Student: The target is the lysozyme inhibitor LprI N-terminal domain-containing protein from Campylobacter.

Target sequence: MKKIILTLSMLLTSTFAVDCDNAFIKAVVSMIDEPAPTRVDENSVITGATCENETLKTTFVINDSEDIKFSKFTKEQVDEFKRMQTEMLKEDFCSSKNPLIDKASWIYNYENGKNFTVINLTKEDCK

Starting nanobody, numbered sequentially along the chain: QVQLQESGGGLVQPGGSLRLSCAASGFTSGFNLMSWVRQAPGEGREWVSSIGVVNGKTYYDDSVKGRFTIARDNVKNTLYLLMDSLKSDDTAVYYCTTAEFIGRGGRLNWVWGQGTQVTVSS

Backbone model:
Amino acid sequence: MKKIILTLSMLLTSTFAVDCDNAFIKAVVSMIDEPAPTRVDENSVITGATCENETLKTTFVINDSEDIKFSKFTKEQVDEFKRMQTEMLKEDFCSSKNPLIDKASWIYNYENGKNFTVINLTKEDCK
Amino acid sequence: QVQLQESGGGLVQPGGSLRLSCAASGFTSGFNLMSWVRQAPGEGREWVSSIGVVNGKTYYDDSVKGRFTIARDNVKNTLYLLMDSLKSDDTAVYYCTTAEFIGRGGRLNWVWGQGTQVTVSS
């Protein structure tokens, strides 16, 4: 009866994902979070980063520019942004050059703090 | 575009020392995390150490803490890994790598060097 329980306990210590106490993940978070706010393009500012539940989370503010008015996007346009941006993020996230990050979230908010969209990836999303 | 080239690998006996160098060029303005990652044949990649380019903070995997020292020369844009008390388990190809943001909503892109072989023969 008790032998099966011991086997399951050993499986629960698996290292499939990098935890947030890992020094590498702390280094990555610090690299992103300490210099924030950081403008990364005409329409995007990184406002911070954290690690929660073995997930690297990066937070952005999406702002309007002369060329693109994100504040006026319809729900359909937001969904199209999410689809296109997800494919671009997968190129880097799923690349063999990604050293050890296997769960990530990109959180995009309007300037007023309301959510624009969220993109979540795990290694299971890689082809 | 950032380019990285490692050097300084070689054959060393257990307990010996090596200094690896990584020459970096083409840094964009912004932030960077410079790192050493190693890979033994048939094994997965193992992170070794990192240094924040702006804040100078250093980070080490527990397996190398106290034996390895990461340092950066800001003038030469060169990353170093000073390896002391080397063990056979340290045998691997050592890669210099850095992260950069690319536009398009803040993608995090990793750039890698070609690697330098470190062999610790028992």

All structures and binding outcomes here are computed predictions, not measurements.

Does S50R/K57R/Y59H/G106D bring about stronger binding than the starting design?

Tutor: No, predicted binding weakens greatly. In the starting binder's CDR2, Lys57 forms a salt bridge with target Glu34, while Tyr59 rests on target Ala27 and hydrogen-bonds to Ser30. Binder Ser50 and Gly106 only graze the target, so larger, charged residues may fit poorly there. The variant has no reliable pose, and no single replacement can be blamed.

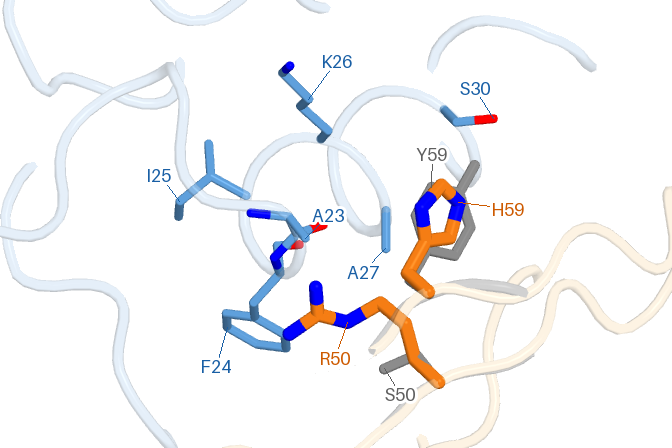
Y59H and S50R overlaid on the earlier pose near target Phe24, Ala27 and Ser30, with old side chains gray, new ones orange and target residues blue. In every panel, a dashed line is a polar contact in that particular model; a bond that most other predictions lack is treated as absent in the text.

Student: Is there any binding benefit from L33N/N109T?

Tutor: None, it is a predicted liability. Leu33 in CDR1 lies against target Ala27, Val28 and Met31. Asparagine keeps Met31 and hydrogen-bonds to the Ala27 backbone, but loses Val28. Binder Thr109 gains a hydrogen bond to target Asp92, while binder Lys57 loses its salt bridge. The new polar contacts apparently do not repay the losses.

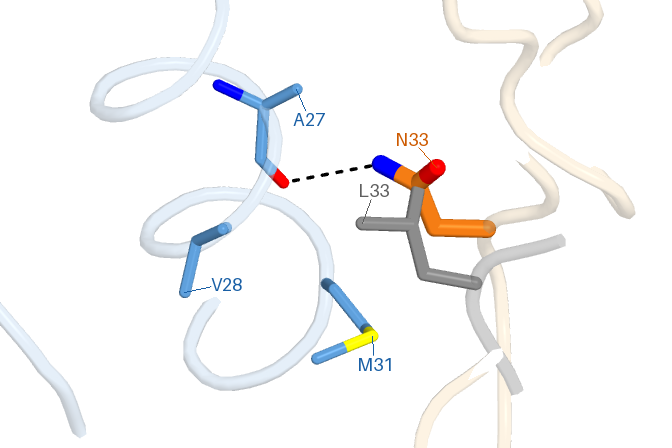
L33N beside target Ala27, Val28 and Met31.

Student: If we make N109K, do we lose affinity?

Tutor: No, predicted affinity is about the same. Asparagine and lysine at this CDR3 position both merely brush target Asp92, so the added charge forms no salt bridge. The starting design remains our baseline.

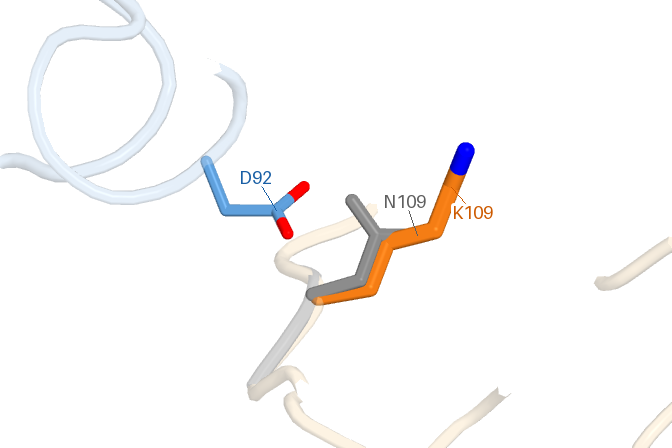
N109K near target Asp92.

Student: How does G105P/W110Y alter the interaction with the target?

Tutor: The modelled interaction is diminished. In CDR3, Trp110 touches target Phe24, Lys97 and Asn98. The smaller tyrosine keeps the latter two and adds Pro99, but loses Phe24. Binder Pro105 gains a backbone hydrogen bond to target Gln85, which glycine only skims. Lost aromatic packing or a stiffer loop could be responsible.

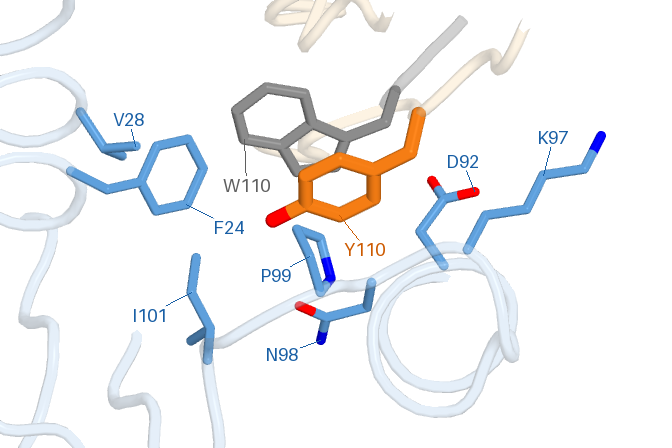
W110Y among target Phe24, Lys97, Asn98 and Pro99.

Student: Does R107D/L108V give stronger binding than the baseline?

Tutor: No, binding is predicted to weaken. Arg107 in CDR3 makes salt bridges with target Glu91 and Asp92, whereas aspartate puts a negative charge beside Asp92. Repulsion is a likely cause, although shortening binder Leu108 also removes faint contacts with target Val28, Met31 and Ile32.

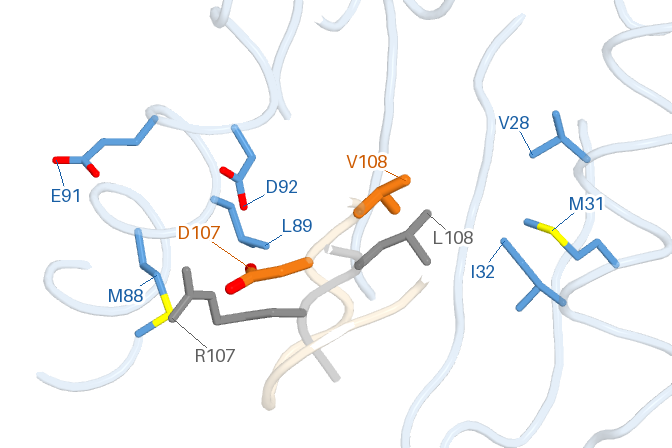
R107D/L108V with target Val28, Met31, Glu91 and Asp92.

Student: Any binding benefit from L108T/N109K?

Tutor: Yes, a large predicted benefit, and this becomes the baseline. Binder Thr108 retains only leucine's light touch on target Asp92, and Lys109 has no stable contact. Elsewhere, binder Phe31 gains target Val28, and framework Arg45 meets target Lys97 despite their like charges, while binder Phe101 and Trp112 lose contacts. Since N109K alone is neutral, L108T probably matters, by itself or with the lysine, but the contacts do not explain the gain.

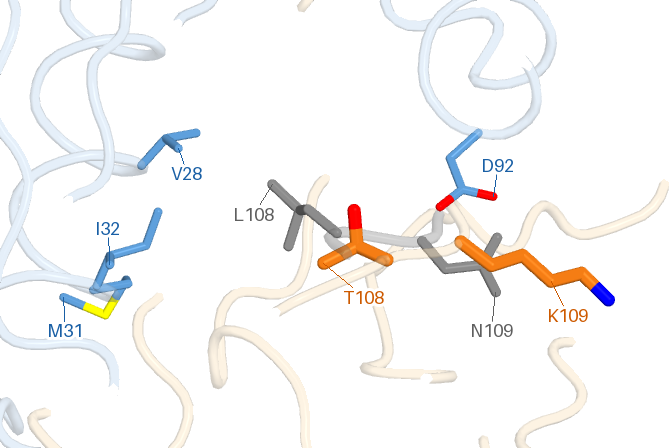
L108T/N109K near target Val28, Met31, Ile32 and Asp92.

Student: If we make F31W/S35M/F101I/T108N, do we lose affinity?

Tutor: Yes, computed affinity falls sharply. Binder Phe31 sits against target Val28 and Ile32, but tryptophan finds no lasting contact. Binder Phe101 spans target Val40 and Ile46, while isoleucine reaches only Ile46. These hydrophobic losses may outweigh the firmer contact of binder Met35 with target Phe24. Binder position 108 still just grazes target Asp92.

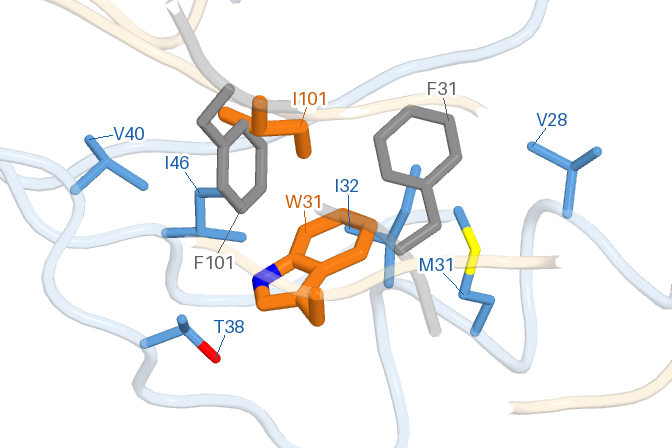
F31W and F101I with target Val28, Ile32, Val40 and Ile46.

Student: What does G52I do to the interaction?

Tutor: It greatly diminishes the predicted interaction. Gly52 in CDR2 hardly reaches target Met31, whereas isoleucine presses on Ser30 and Met31. However, binder Phe31 trades target Val28 and Ile32 for Pro35, and binder Phe101 trades target Val40 for Met31 and Ile32. The added bulk seems to unsettle this baseline's aromatic contacts.

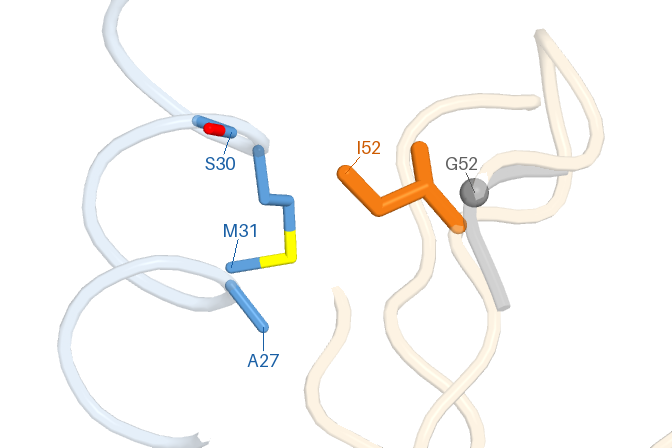
G52I beside target Ala27, Ser30 and Met31.

Student: Does N32T/G52I strengthen binding over the baseline?

Tutor: No, modelled binding is far weaker. Threonine at CDR1 position 32 skims target Met31, just as asparagine does. Binder Ile52 again meets target Ser30 and Met31, and binder Phe31 again leaves target Val28 and Ile32, so the extra replacement offers no rescue.

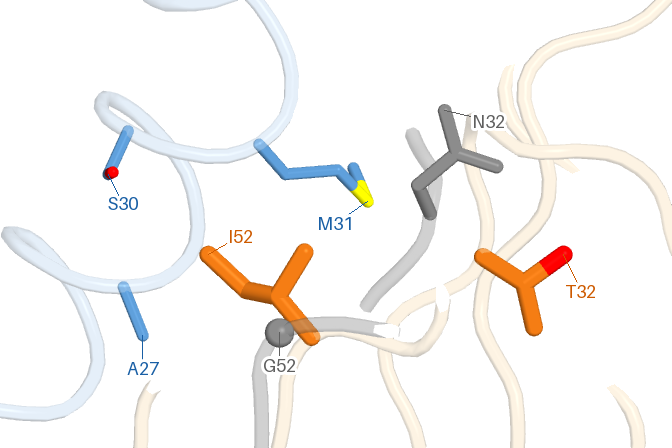
N32T/G52I near target Ala27, Ser30 and Met31.

Student: Is any binding gained from L33G/R104H/G105K/T108K?

Tutor: None, it is a severe predicted liability, with no dependable pose. Glycine removes the binder side chain covering target Ala27, Val28 and Met31. In the baseline's CDR3, Arg104 makes a backbone hydrogen bond to target Gln85, and Gly105 does so to target Asp41, Ser44 and Tyr108. Such a close approach may leave no room for lysine, though this step cannot separate the causes.

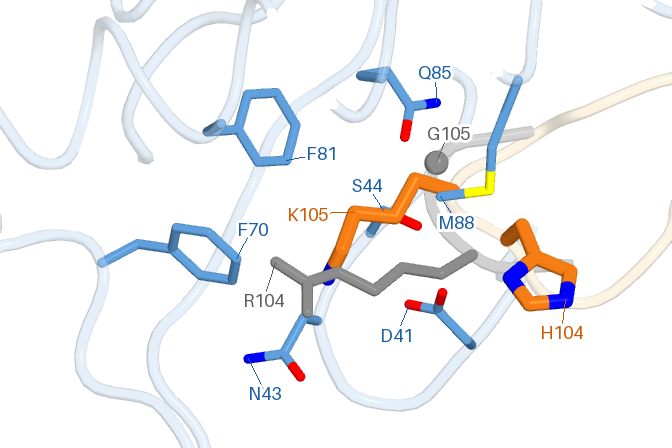
R104H and G105K near target Asp41, Ser44 and Gln85.

Student: Would N55D/R107L cost us affinity?

Tutor: Yes, expected affinity drops steeply, and no trustworthy pose emerges. In the baseline, binder Asn55 hydrogen-bonds to target Glu34, and binder Arg107 lies on target Met88 and pairs with Asp92. Aspartate would face another acid, and leucine cannot form a salt bridge, so both plausibly hurt.

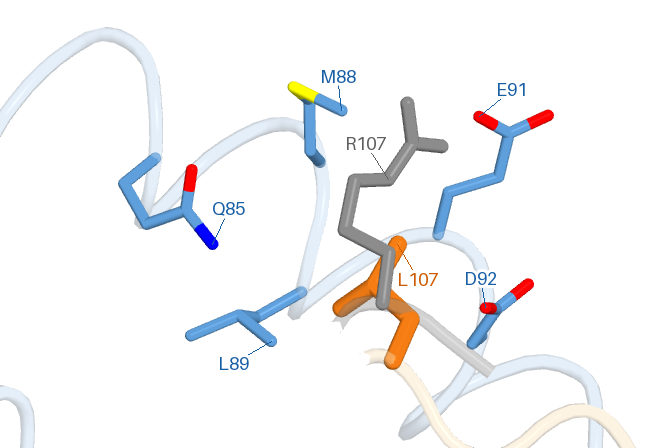
R107L near target Met88, Glu91 and Asp92.

Student: How does F101I/G103A/G106T/R107Y change the interaction?

Tutor: The computed interaction is much diminished. Binder Tyr107 touches target Trp106 in place of the Asp92 salt bridge, and binder Ile101 only brushes target Val40 and Ile46, which phenylalanine covers. Binder Thr106 gains target Leu89, while Ala103 stays marginal. Losing both charge pairing and aromatic packing probably outweighs the new contacts.

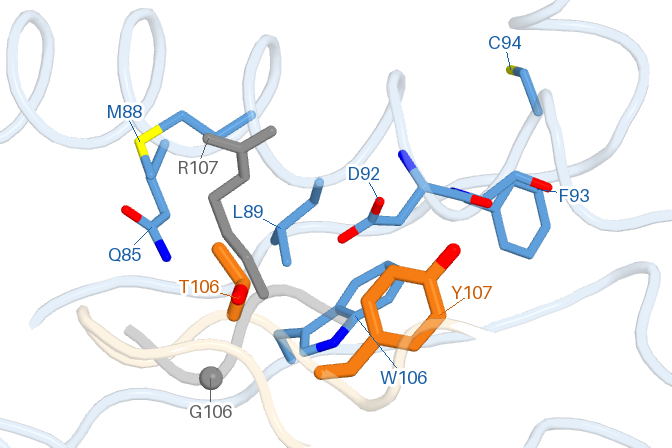
G106T and R107Y near target Leu89, Asp92 and Trp106, with the old binder overlaid on the new pose.

Student: Does N32G/S50L/Y59F/T108V produce stronger binding?

Tutor: No, predicted binding weakens markedly. Binder Leu50 settles onto target Phe24 and Met31, and binder Phe59 adds Met31 to its Ala27 contact. Binder positions 32 and 108 remain peripheral. Yet the binder's Phe31, Leu33 and Asn55 lose their contacts with target Val28, Ala27 and Glu34, respectively. Extra packing may be displacing more useful interactions.

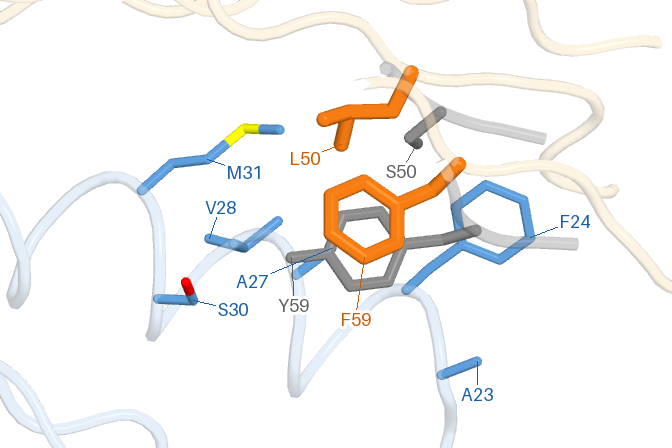
S50L and Y59F against target Phe24, Ala27 and Met31.

Student: Any benefit to binding from G103I?

Tutor: None, it is a large predicted liability. Isoleucine in CDR3 leans on target Val40, which glycine scarcely touches. Meanwhile binder Phe101 loses Val40 and gains Ile32, and binder Phe31 moves from target Val28 and Ile32 to Pro35. Isoleucine may compete with Phe101 for the same surface.

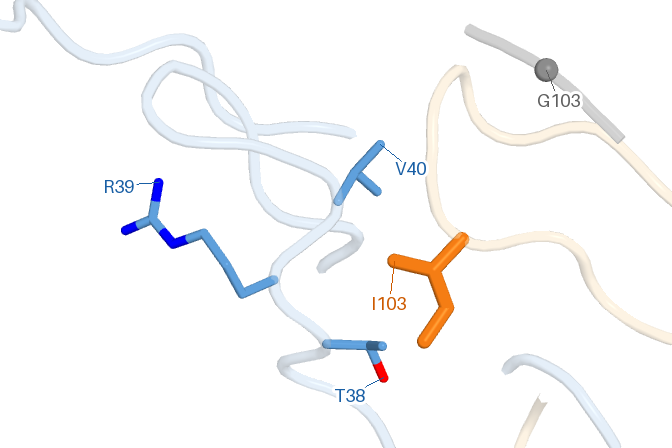
G103I near target Thr38, Arg39 and Val40, with the old binder overlaid on the new pose.

Student: If we make F31N/A99L/G103P/T108L, is affinity lost?

Tutor: No, we gain predicted affinity, and this becomes the baseline. The pose shifts. Binder Asn31 gives up phenylalanine's contacts with target Val28 and Ile32, instead touching Met31 and hydrogen-bonding to its backbone. Previously loose CDR3 positions now engage: Leu99 meets target Val28 and Met31, Pro103 meets target Thr38, and the restored Leu108 meets Val28. The leucines may take over phenylalanine's hydrophobic role, but no replacement is isolated here.

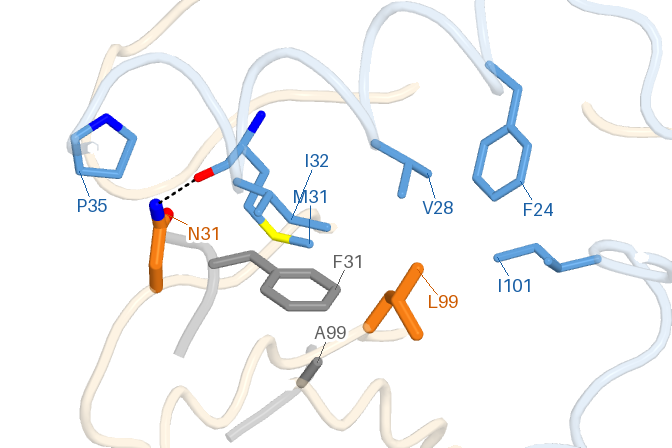
F31N and A99L around target Val28, Met31 and Ile32.

Student: Tell me how L33V alters the interaction.

Tutor: The predicted interaction is greatly diminished. Binder Leu33 now covers target Phe24, Ala27 and Val28. Valine keeps Ala27 and picks up Met31, but loses the other two, and binder Tyr59 gains target Lys26. Hydrophobicity alone seems insufficient without leucine's reach.

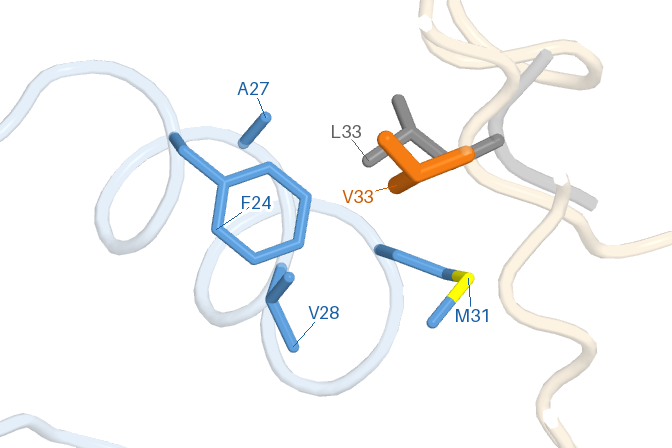
L33V beside target Phe24, Ala27, Val28 and Met31.

Student: Does G52I bring about stronger binding on this baseline?

Tutor: Yes, stronger binding is predicted, and the replacement is kept. Where glycine has no stable contact, binder Ile52 rests on target Ser30 and Met31. Binder Leu33 exchanges target Val28 for Met31, and binder Asn55 loses its hydrogen bond to Ser30. Isoleucine makes the same contacts in the earlier steps where it hurts, so context appears decisive: the pose has shifted, and the binder has no Phe31 to dislodge.

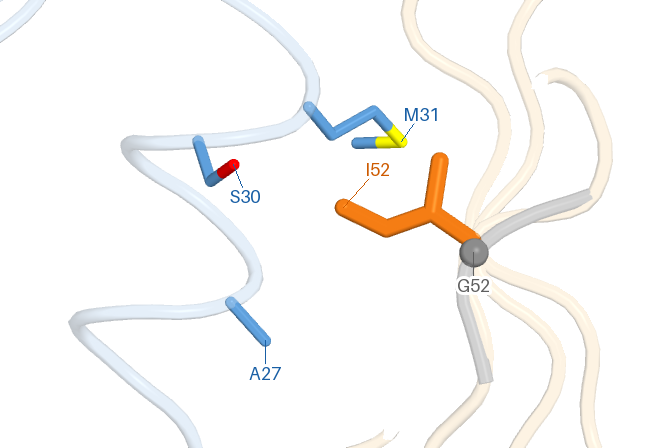
G52I with target Ala27, Ser30 and Met31.

Student: Which design is best overall?

Tutor: The one carrying F31N/G52I/A99L/G103P/N109K relative to the start. Its predicted binding is far better, and its interface is modelled with confidence.

Final sequence: QVQLQESGGGLVQPGGSLRLSCAASGFTSGNNLMSWVRQAPGEGREWVSSIIVVNGKTYYDDSVKGRFTIARDNVKNTLYLLMDSLKSDDTAVYYCTTLEFIPRGGRLKWVWGQGTQVTVSS

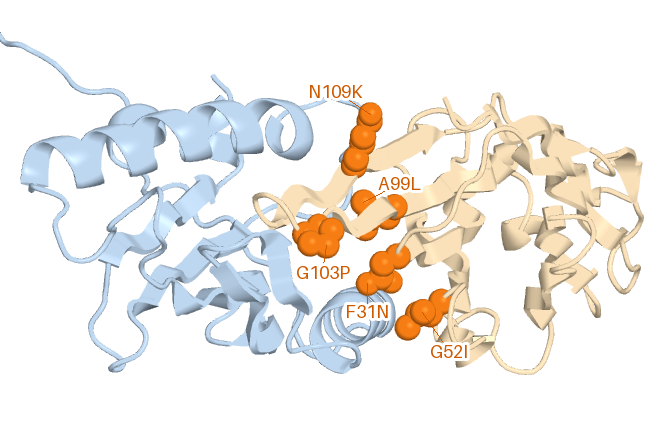
The final complex, with the target pale blue, the binder pale orange and side chains that differ from the start as orange spheres.

Student: What does this target want from a binder?

Tutor: The predictions favor hydrophobic cover of the target's helical face from Ala23 to Ile32, supplied by binder Leu33, Trp47, Tyr59, Phe101 and Leu108. Ile52 helps in the design with Asn31, Leu99, Pro103 and Leu108. Binder Trp110 and Trp112 lay large aromatic rings against the target loop around Lys97. The target's acids call for complementary partners: binder Asn55 and Lys57 at Glu34, and binder Arg107 at Asp92.

The predictions disfavor shortening binder Leu33 or adding bulk that displaces existing packing. Less certainly, because these replacements come in groups, they argue against acids at binder positions 55 and 107, smaller side chains at 101 and 110, and replacing Gly105 or Gly106, where the backbone approaches the target closely.